# Designing a minibinder against ElaA

The target is the ElaA protein, or possibly one domain of it: MPETATATQIAEATELVVKTFDQLRPAELYGILQLRSRAFVVEQECVFLDADGVDTLPETLHVFYPRPATAMSDTHGAEHGRDLSPWAYARLLPSDVPDGPAARPGARSISRVATHPDARGQGWGRRLLTDIVGAWSDSPLTLNAQSHLERLYGSFGFTPNGPRFDEDGLEHTPMERPAG

Its binding site combines acidic patches, a glycine-rich loop flanked by arginines, and hydrophobic side chains on neighboring helices.

The starting binder has 94 residues: MSPEEAMKYPHLMLEVLGILIEEEGDDLGQSPDVIKGVAIARRAMRAIKENKDDPAEAKKELNELMDELYEELKKRGSLSPKVEEVFKKYRKIR

Predicted starting complex, target first:
Amino acid sequence: MPETATATQIAEATELVVKTFDQLRPAELYGILQLRSRAFVVEQECVFLDADGVDTLPETLHVFYPRPATAMSDTHGAEHGRDLSPWAYARLLPSDVPDGPAARPGARSISRVATHPDARGQGWGRRLLTDIVGAWSDSPLTLNAQSHLERLYGSFGFTPNGPRFDEDGLEHTPMERPAG
Amino acid sequence: MSPEEAMKYPHLMLEVLGILIEEEGDDLGQSPDVIKGVAIARRAMRAIKENKDDPAEAKKELNELMDELYEELKKRGSLSPKVEEVFKKYRKIR
């Protein structure tokens, strides 16, 4: 009996959840912030205000694959802490809220794309982006890509829409994907 | 070292990261190698800004960061031929 079902097997059974801030349960919100803090602030050493207030806008969408809560397994957690983070997450801003140089009228901006450490290397990123561009195929989308991800986003139909720029100590490429 | 020459270092780091992402597949750039490389690239940008009046110190720190990236990738067996070609470009400017 395998006790270690791969994250891929679990991911294939899990459906994408889409919620506004007011629809999130407290545990879901906390887990989202745990994932973002781990991925960007701790792991990538990016010093910025991750919880930037636009999370709470009525039309901001929190998009994620739920994961069962577990005990914290790294040195950053408290002895009794729980890891509530999802398998993968992205934030889609309201279509009338501009987001950096990529902003276009009527486009939702994708940001805060992150995967749980135990899900990495197993296709969760591709599944997340595939599901997002599929679900919003009738809408334009934008993002401000870390420039080393430009070709990855290009494979989902995004193309640069302006010059590269420095944001938080890393080069970014503004990108857009038109409605289909 | 001119500011243009200094910026070659973070650009080479980003080139390495782009290759790793293509070779690793659809991991959204969050594999251990890419995550560490992003942190190193941020340190490179910081080294350039903090040493704008000391080009020799900037170059020393940038070389150390490139060498750190190389050793991290070597540890994980992530030095593909394409990645090695980028490090050849680095060795020409070291």

All structures and binding effects here are computed predictions, not experimental findings. Each trial alters the parent, meaning the best design so far, and every change is to the binder.

## Trial 1

Is A39P/M45G likely to harm binding?

Result: No, it is likely beneficial, and both changes carry forward. In helix 2, proline keeps alanine's contact with target E45 and adds Q44, while glycine nearly loses methionine's contact with target G169. Between them, binder R42 gains a salt bridge to target D168 and a hydrogen bond to the E167 backbone, giving up one to Q44. The benefit may therefore be partly indirect.

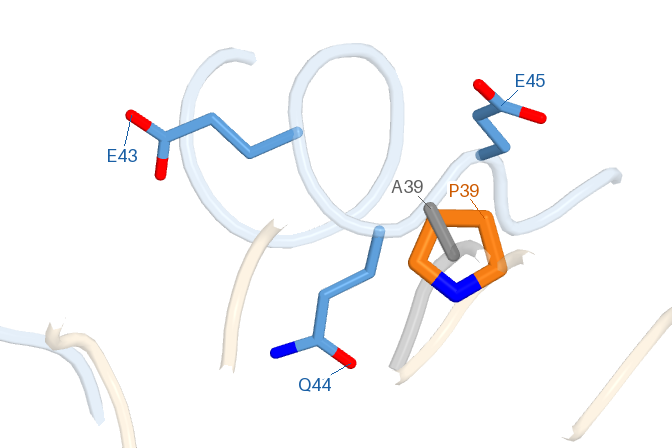
A39P beside target E43, Q44 and E45, with the old side chain gray, the new one orange and target residues blue. In every panel, a dashed line is a polar contact in that particular model; the text counts only contacts that most of the models share.

## Trial 2

Is I21Y/D26L expected to enhance or reduce affinity?

Result: It is expected to reduce it, so the parent stays. In helix 1, tyrosine lies against target H148 and L149, as isoleucine does. Binder loop position 26 only grazes target R126 either way. These similar contacts leave the decline unexplained.

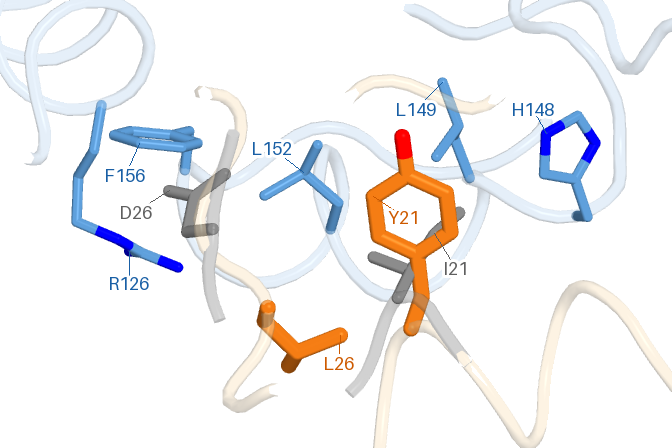
I21Y/D26L with target R126, H148, L149 and L152.

## Trial 3

True or false: E22D/I35Q strengthens predicted binding.

Result: True, and this becomes the parent. The shorter D22 in helix 1 retains the salt bridge to target R151. In helix 2, isoleucine merely rests against target E43 and R120, whereas glutamine hydrogen-bonds to target E43, Q44 and the backbone of target A39. An amide, both donor and acceptor, plausibly suits this polar patch, though neither change is tested alone.

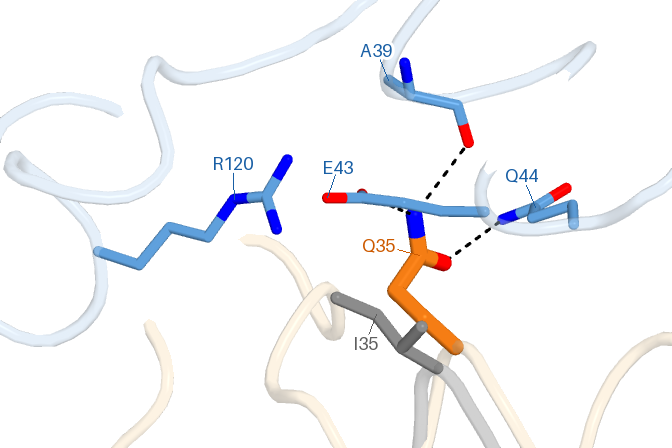
I35Q among target A39, E43, Q44 and R120.

## Trial 4

True or false: the D22E/Q30E variant is predicted to bind less tightly than the parent.

Result: True, so it is dropped. Either acid at binder position 22 pairs with target R151. In the binder loop, E30 gains a salt bridge to target R120 but loses the hydrogen bond to the V113 backbone, and binder Q35 loses its bonds to target A39 and E43. Glutamate lacks glutamine's donor group, which may matter more than the new charge pair.

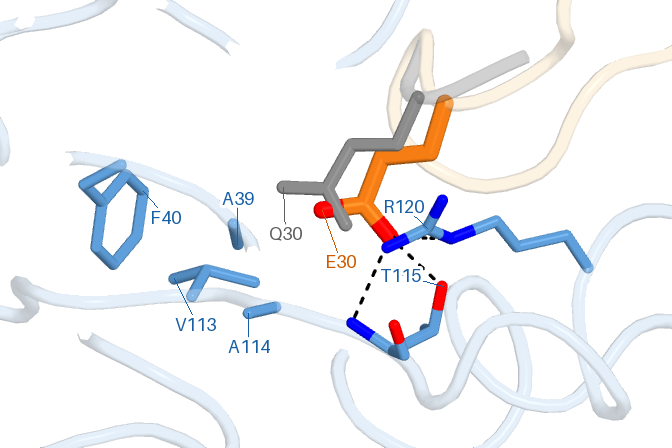
Q30E with target V113, A114, T115 and R120.

## Trial 5

H11N/I21H/V34Y: keep or toss?

Result: Toss; predicted binding worsens greatly. Binder N11 loses histidine's hydrogen bond to target E171, and position 21 shifts from target H148 to L149, placing a polar ring against a hydrophobic side chain. In helix 2, Y34 adds hydrogen bonds to target Q146 and H148, apparently without compensating.

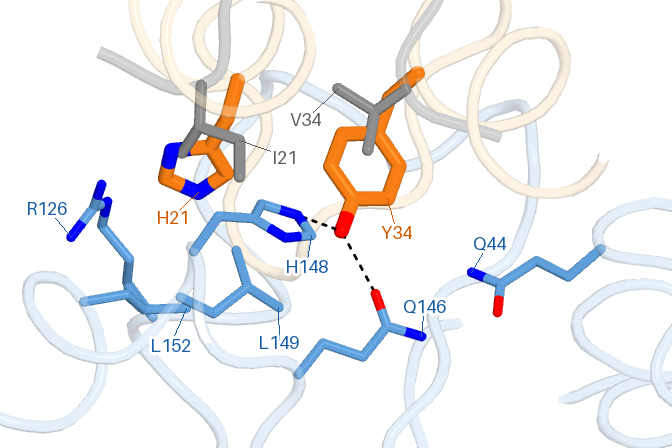
I21H and V34Y near target Q146, H148 and L149.

## Trial 6

Is G25N/K92A likely to harm binding?

Result: No, it is likely neutral, and the parent stays. Binder loop position 25 trades a glancing contact with target G121 for one with R126. Position 92, in helix 4, has no lasting contact before or after. Both seem peripheral.

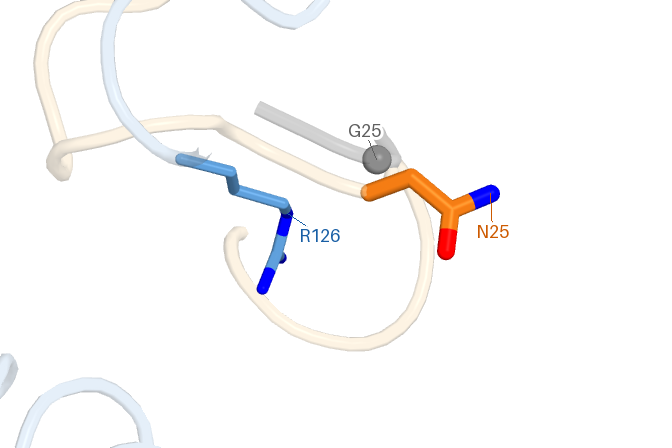
G25N beside target R126.

## Trial 7

Is D27L/R42K expected to enhance or reduce affinity?

Result: It is expected to reduce it, and is discarded. Binder D27 hydrogen-bonds to the target backbone at G123, W124 and G125; leucine cannot, and leans on R120 and G121 instead. Binder K42 pairs with target D168 and bonds to the Q44 backbone, but lacks arginine's bonds to the E167 and D168 backbone. Either loss could contribute.

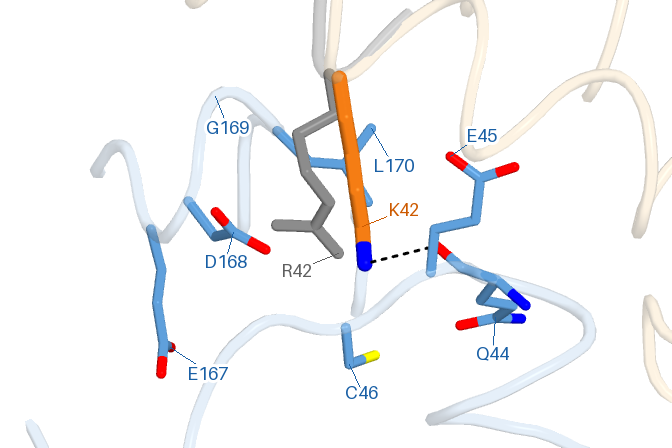
R42K with target Q44, E167, D168 and L170.

## Trial 8

True or false: Q35R/G45M strengthens predicted binding.

Result: False; modelled binding is much weaker, and the parent stands. Binder R35 replaces glutamine's hydrogen bonds with a salt bridge to target E43, but sits near the equally positive target R120, suggesting repulsion. Restoring binder M45 adds contact with target D166 and G169 without rescuing the pair.

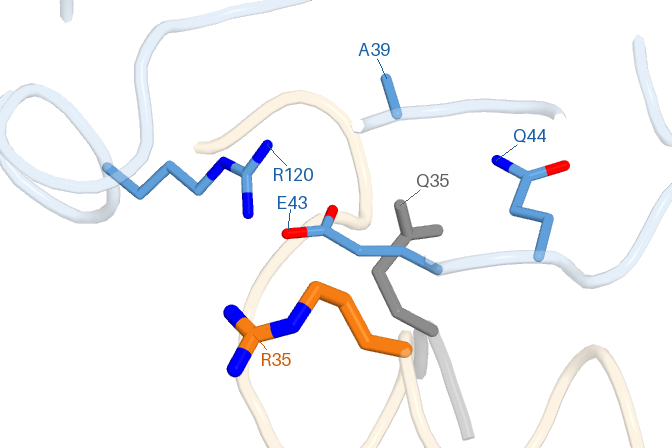
Q35R among target A39, E43, Q44 and R120.

## Trial 9

True or false: the D27L/Q35H variant is predicted to bind less tightly than the parent.

Result: True, by a wide margin, so neither change is kept. Binder L27 loses aspartate's bonds to the glycine-rich loop and finds no stable partner. Binder H35 hydrogen-bonds to target E43 and R120, but no longer to target A39 or Q44. Binder Q30 also releases target V113 and A114, so the disturbance appears to spread.

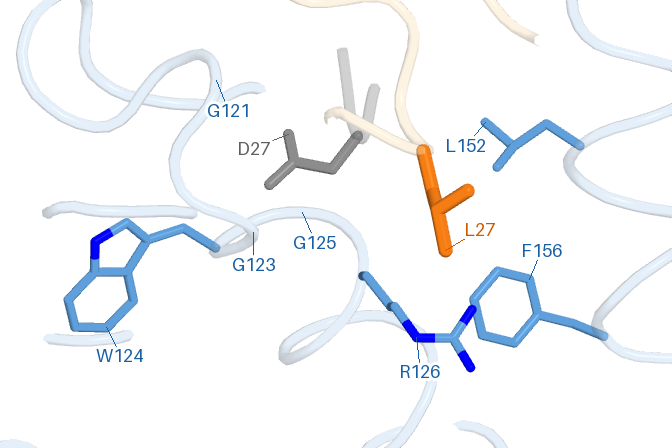
D27L beside target G123, W124, G125 and R126.

## Trial 10

L17H/V34H/K49Y: keep or toss?

Result: Toss; computed binding falls sharply. Binder H17 still touches target H148, and H34 turns a faint contact with it into a hydrogen bond. However, Y49 in helix 2 forfeits lysine's salt bridge to target D166, and binder H11 loses its bond to target E171. As in trial 5, a larger, polar ring at position 34 accompanies a steep decline, though its own share is unknown.

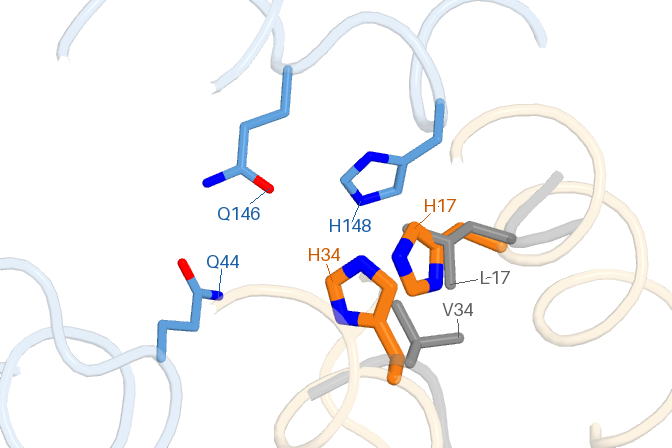
V34H and L17H near target Q44, Q146 and H148.

## Trial 11

Is L14F/D26L/D27R likely to harm binding?

Result: Yes, it is likely very harmful, and the parent stays. In helix 1, F14 extends leucine's contacts to target S147 and L170. Binder L26 only skims the glycine-rich loop, while R27 touches target G121 and loses aspartate's hydrogen bonds. Removing both acids near target R120 and R126 may be costly, as may the bulkier ring.

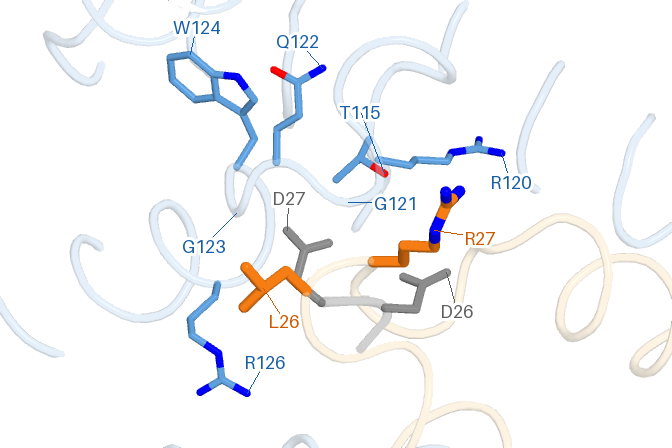
D27R and D26L with target R120, G121, G123 and R126.

## Trial 12

Is I21V/D27R/L28M expected to enhance or reduce affinity?

Result: It is expected to enhance it, and all three changes carry forward. The smaller binder V21 contacts target L149 instead of H148. In the binder loop, M28 leaves target V113 and A114, keeps L129, and reaches R126 and L152; its flexible chain may fit this largely hydrophobic patch better. Binder R27 lies against target R120 and G121, while D26 gains a backbone-to-backbone hydrogen bond with G121. The bonds made by binder D27 thus appear dispensable in this combination.

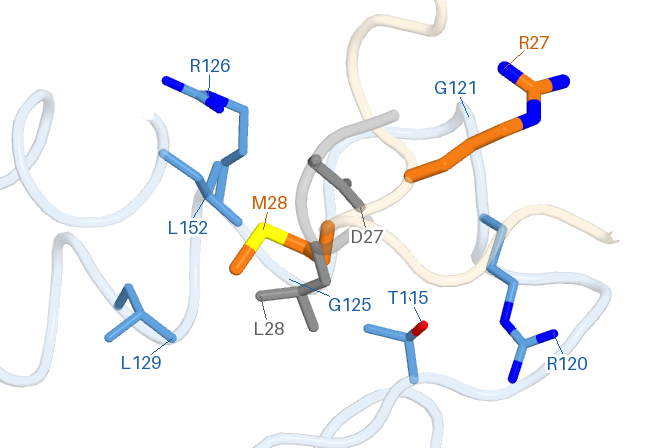
L28M and D27R with target R120, G121, R126, L129 and L152.

## Trial 13

True or false: R27L/M28D/Q30L strengthens predicted binding.

Result: False; modelled binding weakens, and the parent remains. Binder L27 moves from target R120 and G121 to G123. Of methionine's target partners, D28 retains only G125, consistent with a charge being ill suited to target L129 and L152. Binder L30 loses glutamine's hydrogen bonds and hardly reaches the target.

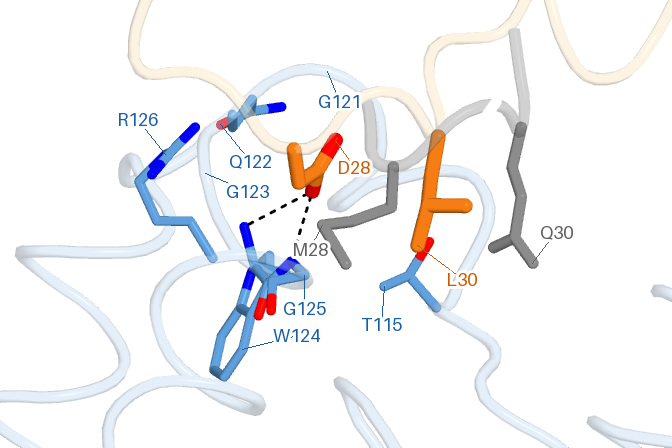
M28D and Q30L near target T115, G123, G125 and R126.

## Trial 14

True or false: the I19M/R42P variant is predicted to bind less tightly than the parent.

Result: True, the predicted loss is large, and the variant is dropped. Position 19 in helix 1 only brushes target R151 either way. Binder P42 still touches target G169 and L170 but loses arginine's bonds to the E167 and D168 backbone. Proline may also distort helix 2 here, since binder H11, Q30 and Q35 lose hydrogen bonds too.

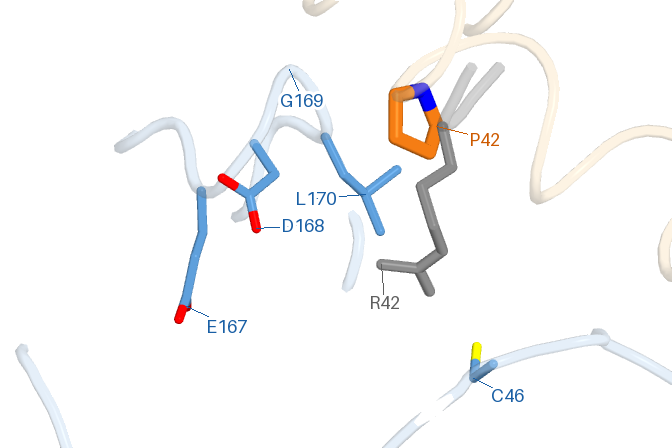
R42P beside target E167, D168, G169 and L170.

## Trial 15

Q30F/R42H: keep or toss?

Result: Toss; predicted binding is far weaker. Binder F30 rests against target A39, V113, A114 and R120 without any of glutamine's hydrogen bonds. The shorter H42 keeps the bond to the target backbone at D168 but not E167. Aromatic packing seems a poor substitute for these polar contacts.

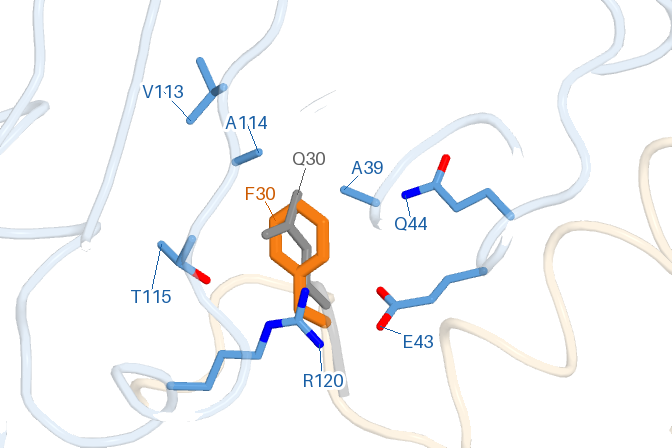
Q30F among target A39, V113, A114, T115 and R120.

## What ElaA wants from a binder

The best design comes from trial 12, carries I21V/E22D/D27R/L28M/I35Q/A39P/M45G, and is predicted to bind far better than the start: MSPEEAMKYPHLMLEVLGILVDEEGDRMGQSPDVQKGVPIARRAGRAIKENKDDPAEAKKELNELMDELYEELKKRGSLSPKVEEVFKKYRKIR

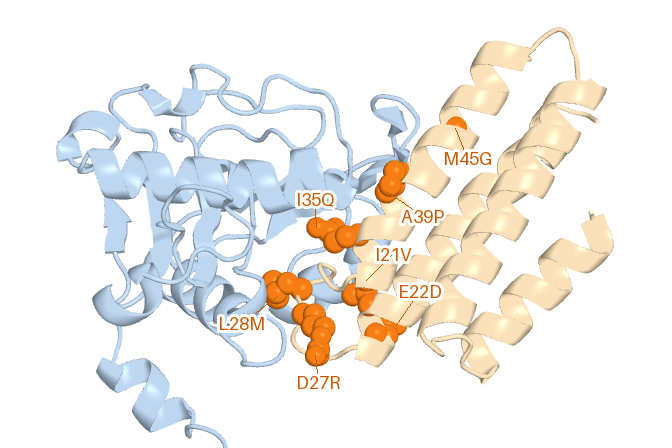
The final complex, with the target pale blue, the binder pale orange and side chains that differ from the start as orange spheres.

Because changes come in groups, individual preferences are inferences. The predictions favor hydrogen-bonding side chains at the heart of the interface: binder Q30 for target V113 and T115, binder Q35 for target A39, E43 and Q44, and binder R42 for the target backbone at E167 and D168.

They also favor a flexible hydrophobic residue at binder position 28, reaching target L129 and L152, and a compact aliphatic one at 21, against target L149. Binder H11 bonds to target E171, acids at 22 and 26 complement target R151 and R126, and binder P39 and G45 are favored as a pair. Position 27 depends on its context.

The predictions argue against replacing binder Q30, Q35 or R42, and against combinations with rings at 21 or 34, leucine at 26 or 27, or an acid at 28.